Interviewer: The target is 5'-3'-deoxyribonucleotidase, with this sequence: MRILIDMDGVIADFDREFLQRWRKRHPDKFYVPLEERNTFYVKEQYPDELKPLVTEILLEPGFFRDMVPVPGAVDALIEMDARGFEVFICSSPLSAYKNSTLEKYEWVEKTLGFPWTKRVILTKDKTIVTGDFLIDDKPAITGVVKSPTWEHILYDRLYNRGTEKRRIAWDNWEEIFRNSSSIIKR

The starting minibinder is: LMHFERDANGKFSRAELERMYNRLAELVQGGDSQSPAADAEIRSILQQMEEDGTDVADDFLADLTDT

Co-folded model of the target and the binder:
């Protein structure tokens, strides 16, 4: 069984990195606490006059390299791999890709180890990637393939509630796959 | 320093917004990225695109940082 796993907001704590950098650069400005993040795009919760500054944070060198893991993510990936799931990290780099592409590989090497860098898939279109499941926090995943091979399982975030898709978090991932049929056919 | 032309309503055309987006990508990826001059130009372009406020400008800005 092939499991495609998003990076930002799923295994790498994007919101925490943003807020830490925002508070450091703009200590006297408005900010959205982590527990109140409820839009997929961070800047949608910021006043119009601050939106350019939000974008600049995301463009800072090191942003994607320096994120801490989402709690439970590392243990879950290691256990999925140990159980024989084909696990791949399927991530979209920024369109301004120079920093984010290399930094995503650096993050994986530092967090999971060098062998995991061979499991990275960088694409702007996840629908062309084959798999049984895609774990991703983005509410809708679109692309050139209208019926991708994978089921989208939402990584549980406030901004993706109110859909009928199955949901997962790292404290319950084993239960989500408990009723999945074995792919191993004899 | 690139200049971007607004129309009579103070908005940018799609073609002008695309030029602004391409310039942003160039500045972020260029050899002089993180220079004070490049940082100032990036902020100026971002500010102008946010001030435009059109769906087209919003789509370009979202694409720039979409992950």
């Amino acid at each position: 069984m092939r499991i495609l796993i998003d990076m930002d907001g799923v295994i790498a704590d994007f919101d925490r990195e943003f807020l830490q950098r925002w508070r450091k650069r703009h200590p006297d400005k408005f900010y959205v606490p982590l527990e109140e993040r409820n839009t997929f795009y961070v800047k949608e919760q910021y006043p119009d006059e601050l939106k350019p500054l939000v974008t600049e944070i995301l463009l800072e060198p090191g942003f994607f390299r320096d994120m801490v893991p989402v709690p439970g993510a590392v243990d879950a990936l290691i256990e999925m791999d140990a159980r024989g799931f084909e696990v791949f990290i399927c991530s979209s780099p920024l369109s301004a890709y120079k920093n984010s592409t290399l930094e995503k590989y650096e993050w994986v090497e530092k967090t999971l180890g060098f062998p995991w860098t061979k499991r990275v898939i960088l694409t702007k279109d996840k629908t062309i990637v084959t798999g049984d499941f895609l774990i991703d926090d983005k509410p809708a995943i679109t692309g050139v393939v209208k019926s991708p091979t994978w089921e989208h399982i939402l990584y549980d975030r406030l901004y993706n509630r109110g859909t009928e898709k199955r949901r997962i978090a790292w404290d319950n991932w084993e239960e989500i796959f408990r009723n999945s049929s074995s792919i191993i056919k004899r | 320093l690139m200049h971007f032309e607004r129309d009579a309503n103070g908005k940018f055309s799609r073609a002008e917004l695309e030029r602004m987006y391409n310039r942003l990508a160039e500045l972020v990826q260029g050899g002089d990225s993180q220079s004070p001059a490049a940082d100032a130009e990036i902020r100026s372009i971002l500010q102008q695109m946010e001030e435009d406020g059109t769906d087209v400008a919003d789509d370009f800005l979202a694409d720039l940082t979409d992950t």

All structures and binding effects here are computed, not measured, and reflect how a prediction model judges the interface.

What does Ala62→Asn do for the binder?

Designer: Ala62, in helix 3, only grazes target Tyr41. The candidate ranks better. Asparagine rests against that ring, probably helped by its longer reach, and binder Arg43 no longer sits near the like charge of target Arg25. This becomes the parent sequence.

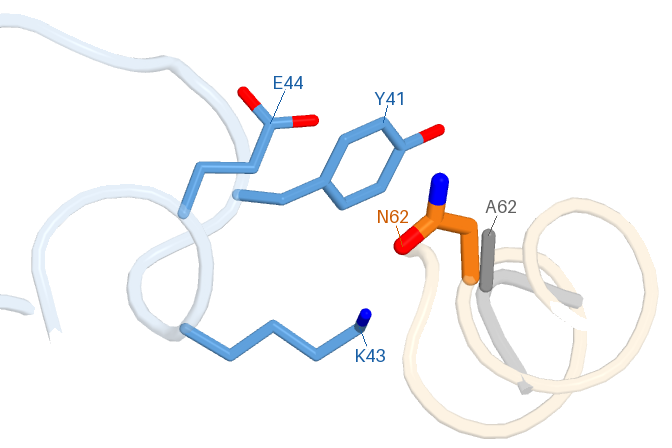
Ala62→Asn beside target Tyr41, Lys43 and Glu44, with the old side chain gray, the new one orange and target residues blue. Throughout, dashed lines are the polar contacts of just the one model drawn; the text counts only contacts that most of the models share.

Interviewer: What about Asp32→Trp/Gln47→Leu/Thr65→Ile?

Designer: Loop residue Asp32 has no steady partner, Gln47 in helix 2 touches target Pro52, and Thr65 in helix 3 touches target Leu58. The ranking is about the same, so the parent sequence stays. Trp32 meets target Glu56 and Glu60 and hydrogen-bonds to the Leu59 backbone, Leu47 keeps Pro52, and Ile65 adds target Tyr41. Binder Tyr21 and Gln29 lose contacts, which may offset those gains.

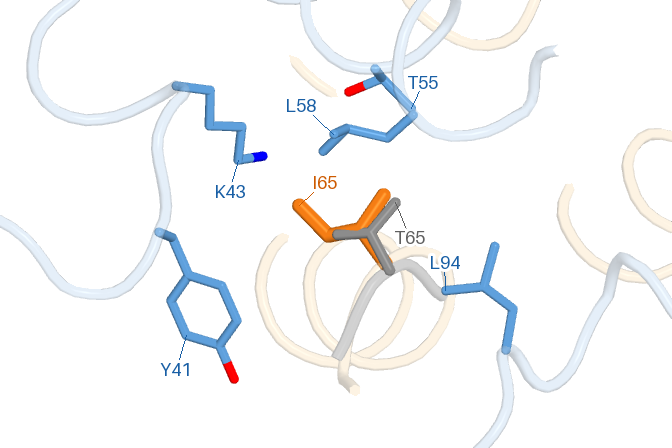
Thr65→Ile among target Tyr41, Lys43, Thr55, Leu58 and Leu94.

Interviewer: And Glu50→Trp?

Designer: Glu50, in helix 2, forms a salt bridge with target Lys43 and lies against Lys51 and Pro52. The mutation is predicted to diminish binding sharply. Tryptophan touches the same residues, and binder Asn62 gains a hydrogen bond to Lys43, but the salt bridge is gone. A bulky neutral ring seems a poor substitute for a complementary charge.

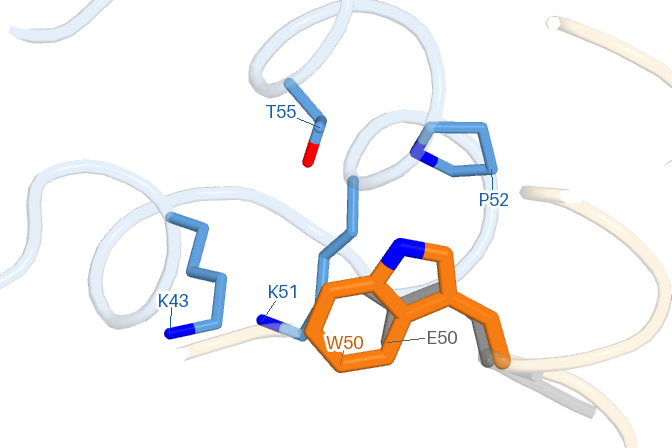
Glu50→Trp with target Lys43, Lys51, Pro52 and Thr55.

Interviewer: How does Ala25→Thr/Leu46→Arg/Leu61→Ala fare?

Designer: Ala25 in helix 1 brushes target Ala96, Leu46 in helix 2 sits against target Pro52 and Thr55, and Leu61 in helix 3 just reaches target Lys43. This candidate ranks far worse. The binder cannot be placed reliably, so there are no new contacts to read. Putting a charge in Leu46's snug spot is a plausible cause, but the mutations aren't separated.

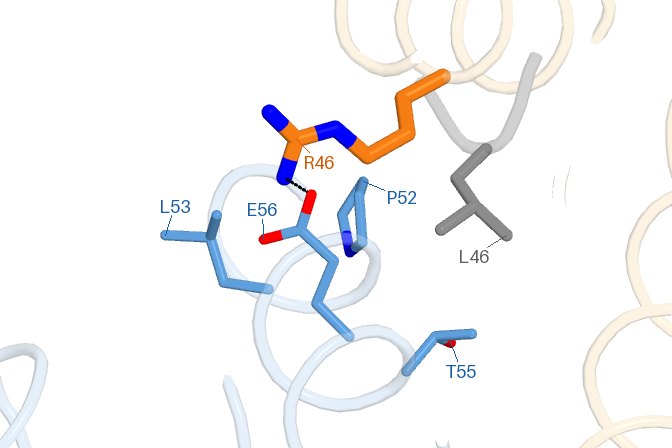
Leu46→Arg near target Pro52, Leu53, Thr55 and Glu56.

Interviewer: What happens with Ala25→Val alone?

Designer: The alanine makes only glancing contact with target Ala96. Valine is predicted to boost binding greatly, and it joins the parent sequence. It settles against Ala96, suggesting that a slightly larger nonpolar group fills a gap there. Elsewhere, binder Thr67 loses some packing against target Asp8.

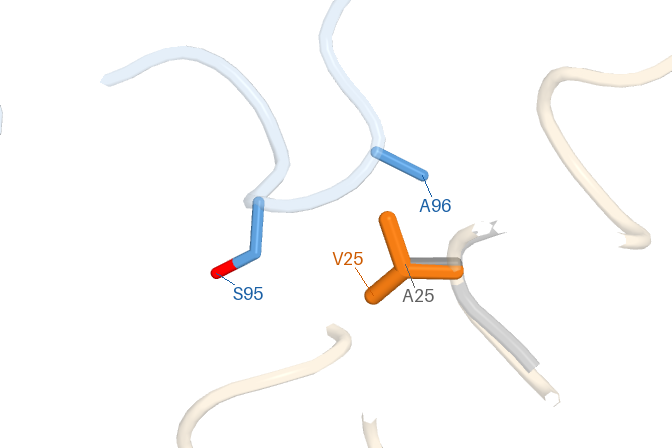
Ala25→Val beside target Ser95 and Ala96.

Interviewer: Where does Asp39→Phe/Thr65→Lys/Asp66→Gly land?

Designer: Asp39 in helix 2 skims target Glu56, and Thr65 touches target Leu58. Asp66, in the binder's tail, lies against target Tyr41, pairs with Lys138 and hydrogen-bonds through its backbone to Lys124. The candidate ranks far worse, with no dependable bound arrangement. Glycine removes the salt-bridging acid and may loosen the tail, though either other mutation could contribute.

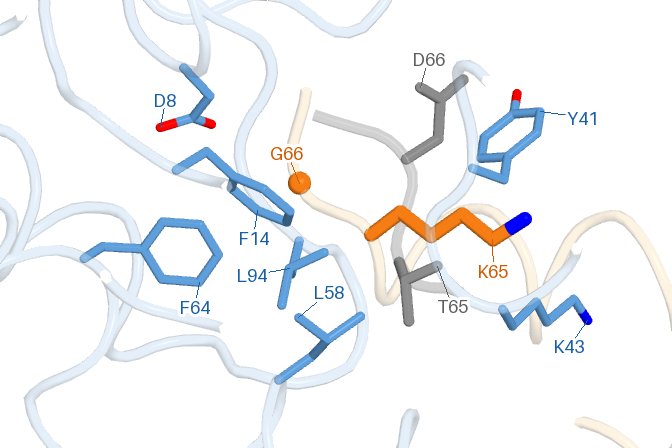
Thr65→Lys/Asp66→Gly with target Asp8, Phe14, Tyr41, Lys43, Leu58, Phe64 and Leu94.

Interviewer: And Leu64→Lys?

Designer: Binder Leu64, in helix 3, leans on target Leu59. Predicted binding diminishes steeply, and the binder's position becomes uncertain. The likely reason is that a charged side chain suits this hydrophobic contact poorly.

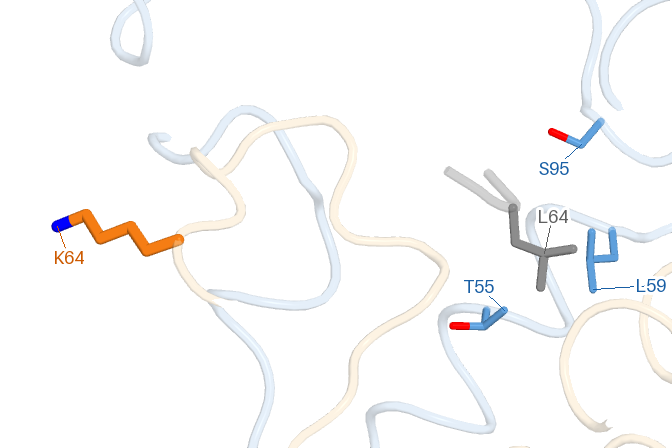
Leu64→Lys, laid onto the parent sequence's pose, near target Thr55, Leu59 and Ser95.

Interviewer: What does Gly30→Ser/Gly31→Asp/Asp39→Arg do?

Designer: Neither loop glycine has a steady target contact, and Asp39 only skims target Glu56. The candidate ranks better and becomes the parent sequence. Asp31 forms a salt bridge with target Lys98, which Ser30 brushes, while Arg39 still hardly reaches Glu56. Binder Gln34 also picks up target Pro61. The new charge pair is an appealing explanation, but its share isn't isolated.

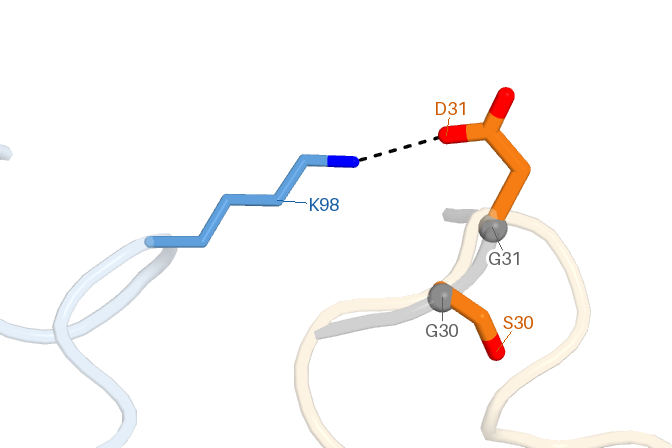
Gly30→Ser/Gly31→Asp beside target Lys98.

Interviewer: How about Tyr21→Glu?

Designer: Tyr21, in helix 1, hydrogen-bonds to target Ser95. With glutamate, the candidate ranks worse. Glu21 scarcely reaches Ser95, and binder Leu64 leaves target Leu59 while gaining a backbone-to-backbone hydrogen bond with Ser95. Losing the ring's bulk, or adding a charge, may unsettle the local packing.

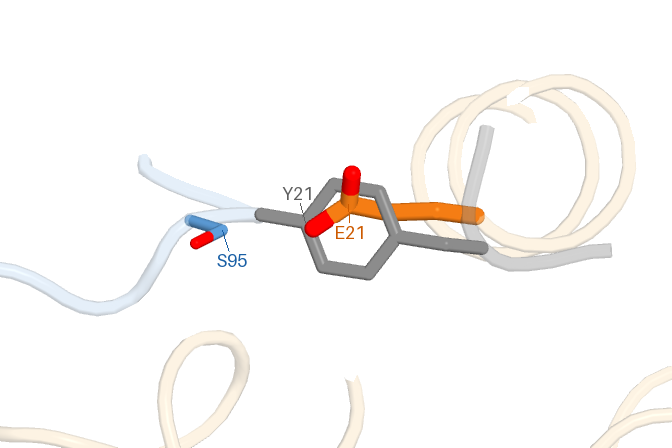
Tyr21→Glu next to target Ser95.

Interviewer: What comes of Leu1→Gln?

Designer: Leu1, at the binder's amino terminus, has no lasting contact with the target. The ranking is essentially unchanged, and the parent sequence keeps leucine. Glutamine finds no partner either, as expected away from the interface.

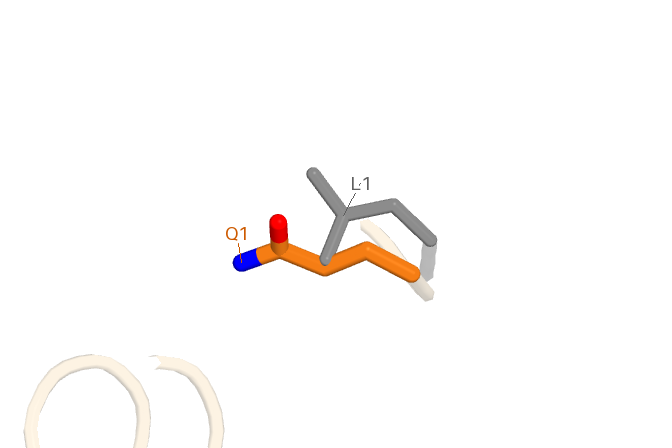
Leu1→Gln, with no target residue close enough to draw.

Interviewer: And Val25→Lys/Asp31→His/Thr67→Met?

Designer: Val25 touches target Ala96, and Asp31 pairs with target Lys98. Thr67, at the tail's tip, hydrogen-bonds to target Asp8 and nestles against Phe64 and Leu94. A large drop in binding is predicted. Lys25 still touches Ala96, but His31 loses the salt bridge, and Met67 adds target Phe14 while giving up the hydrogen bond. Helix 1 contacts also shift, with binder Tyr21 releasing target Ser95. The lost polar pairings may outweigh the added packing, though no single mutation can be blamed.

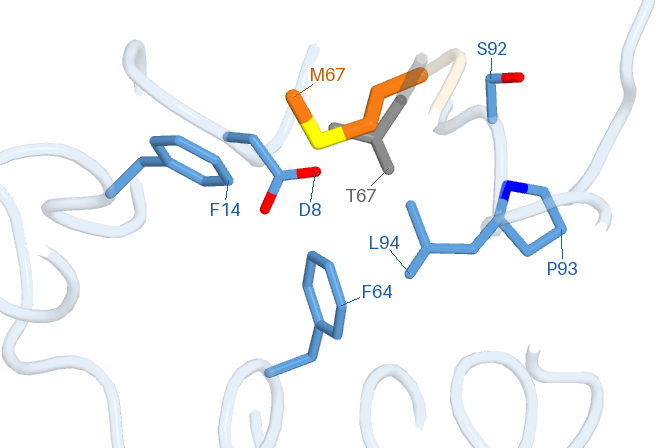
Thr67→Met among target Asp8, Phe14, Phe64, Ser92, Pro93 and Leu94.

Interviewer: How does Gln29→Val/Gln34→Glu/Ile42→Val compare?

Designer: Gln29, in helix 1, lies along target Ala96, Tyr97 and Lys98, hydrogen-bonding to the backbone of the latter two. Loop residue Gln34 touches target Pro61, and Ile42 in helix 2 has no steady target contact. This one ranks worse. Val29 keeps its neighbours without the hydrogen bonds, Glu34 keeps Pro61, and Val42 stays out of contact. Binder Ser30 and Ser33 now bond to Lys98, but Asp31's salt bridge and the packing of Val25 and Leu64 are lost. Valine's lack of an amide may be part of the cause.

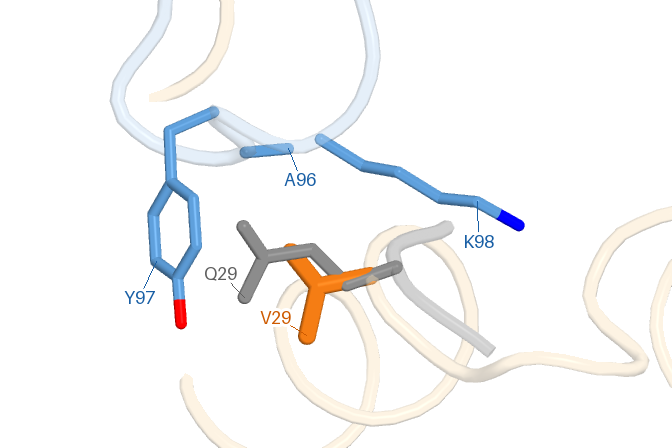
Gln29→Val against target Ala96, Tyr97 and Lys98.

Interviewer: What about Tyr21→Phe?

Designer: This removes the hydroxyl from the tyrosine that bonds to target Ser95. Predicted binding holds about level, and the parent sequence keeps tyrosine. Phenylalanine rests against Ser95 without a hydrogen bond. Set beside the glutamate result, that suggests the ring matters more than the bond.

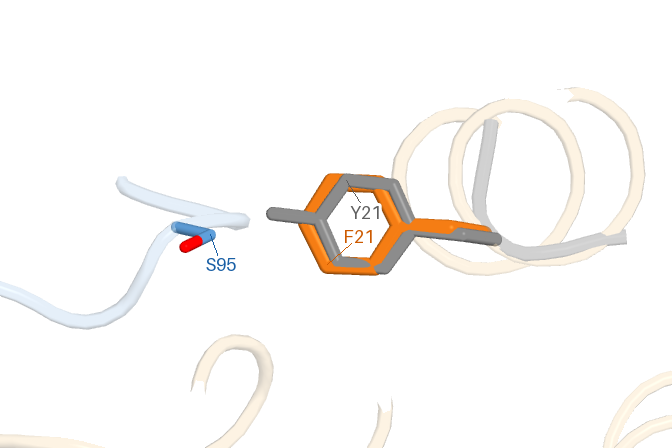
Tyr21→Phe next to target Ser95.

Interviewer: Where does Val25→Arg/Arg43→Tyr/Gln47→Ile rank?

Designer: Val25 sits on target Ala96, and Gln47 on target Pro52. Arg43, in helix 2, touches target Leu53 and forms a salt bridge with Glu56. The combination ranks worse. Binder Arg25 keeps Ala96 and bonds to the target's Ser95 backbone, Ile47 keeps Pro52, and Tyr43 meets Pro52 and Leu53 but loses Glu56. Binder Arg39 also ends up near the target's own Arg25. Poorer charge matching could explain the result, as could crowding at binder position 25.

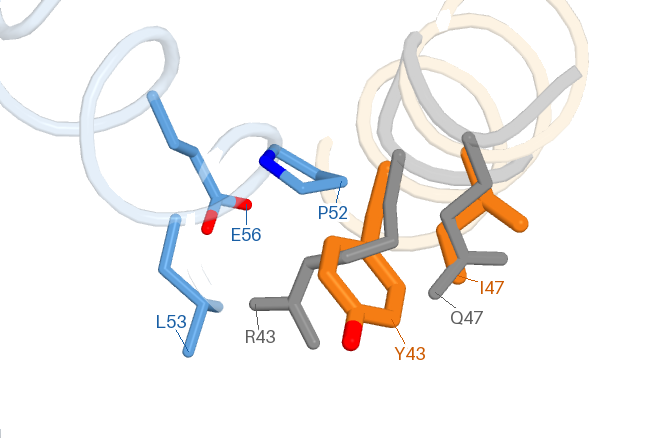
Arg43→Tyr/Gln47→Ile with target Pro52, Leu53 and Glu56.

Interviewer: And Leu61→Asp/Asp66→Tyr/Thr67→Lys?

Designer: Leu61 grazes target Lys43. Asp66 engages target Tyr41, Lys124 and Lys138, and Thr67 engages target Asp8, Phe64 and Leu94. These mutations are predicted to diminish binding greatly. Asp61 forms a salt bridge with Lys43, but binder Glu50 loses its own. The tail changes partners: Tyr66 touches target Ser92, while Lys67 meets target Phe14 and Phe40, pairs with Asp137, and hydrogen-bonds to Tyr159 and the Val42 backbone. The new contacts apparently fail to replace those displaced.

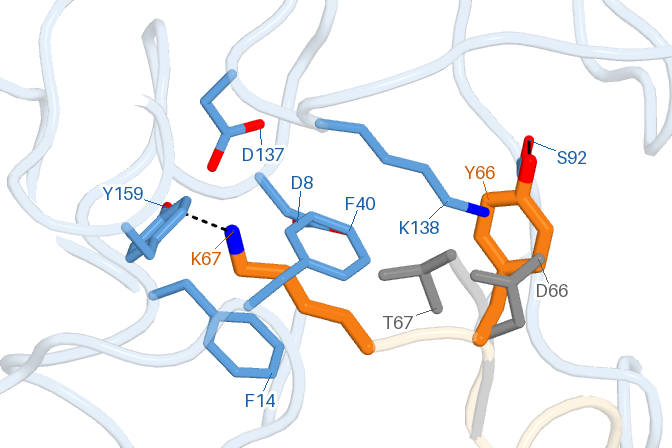
Asp66→Tyr/Thr67→Lys, with the old binder laid onto the new pose, among target Asp8, Phe14, Phe40, Ser92, Asp137, Lys138 and Tyr159.

Interviewer: Which candidate ranks best overall?

Designer: The one carrying Ala25→Val/Gly30→Ser/Gly31→Asp/Asp39→Arg/Ala62→Asn. It ranks far better than the start and has a confidently predicted interface. Its sequence is: LMHFERDANGKFSRAELERMYNRLVELVQSDDSQSPAARAEIRSILQQMEEDGTDVADDFLNDLTDT

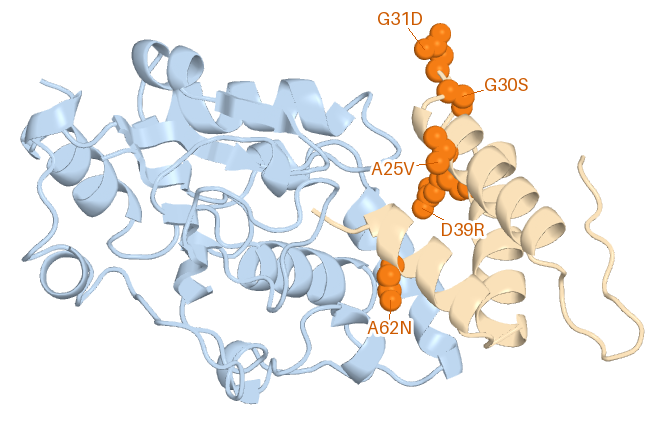
The whole final complex, with the target pale blue, the binder pale orange and side chains that differ from the start as orange spheres.

Interviewer: What does this target want from a binder?

Designer: Single mutations give the clearest guidance. The predictions favor a compact nonpolar valine at binder position 25 against target Ala96, a hydrophobic residue at 64 against target Leu59, and an acid at 50 facing target Lys43. They also favor asparagine over alanine at 62, beside target Tyr41, and an aromatic ring at 21, beside target Ser95.

Grouped mutations give less certain support to binder Gln29 bonding to the target's backbone, Leu46 against target Pro52 and Thr55, and Thr67 bonding to target Asp8. The same goes for salt bridges from binder Asp31, Arg43 and Asp66 to target Lys98, Glu56 and Lys138, respectively.

On the binder, the predictions argue against lysine at 64, glutamate at 21 and tryptophan at 50, and more broadly against trading a matched charge pair for extra bulk.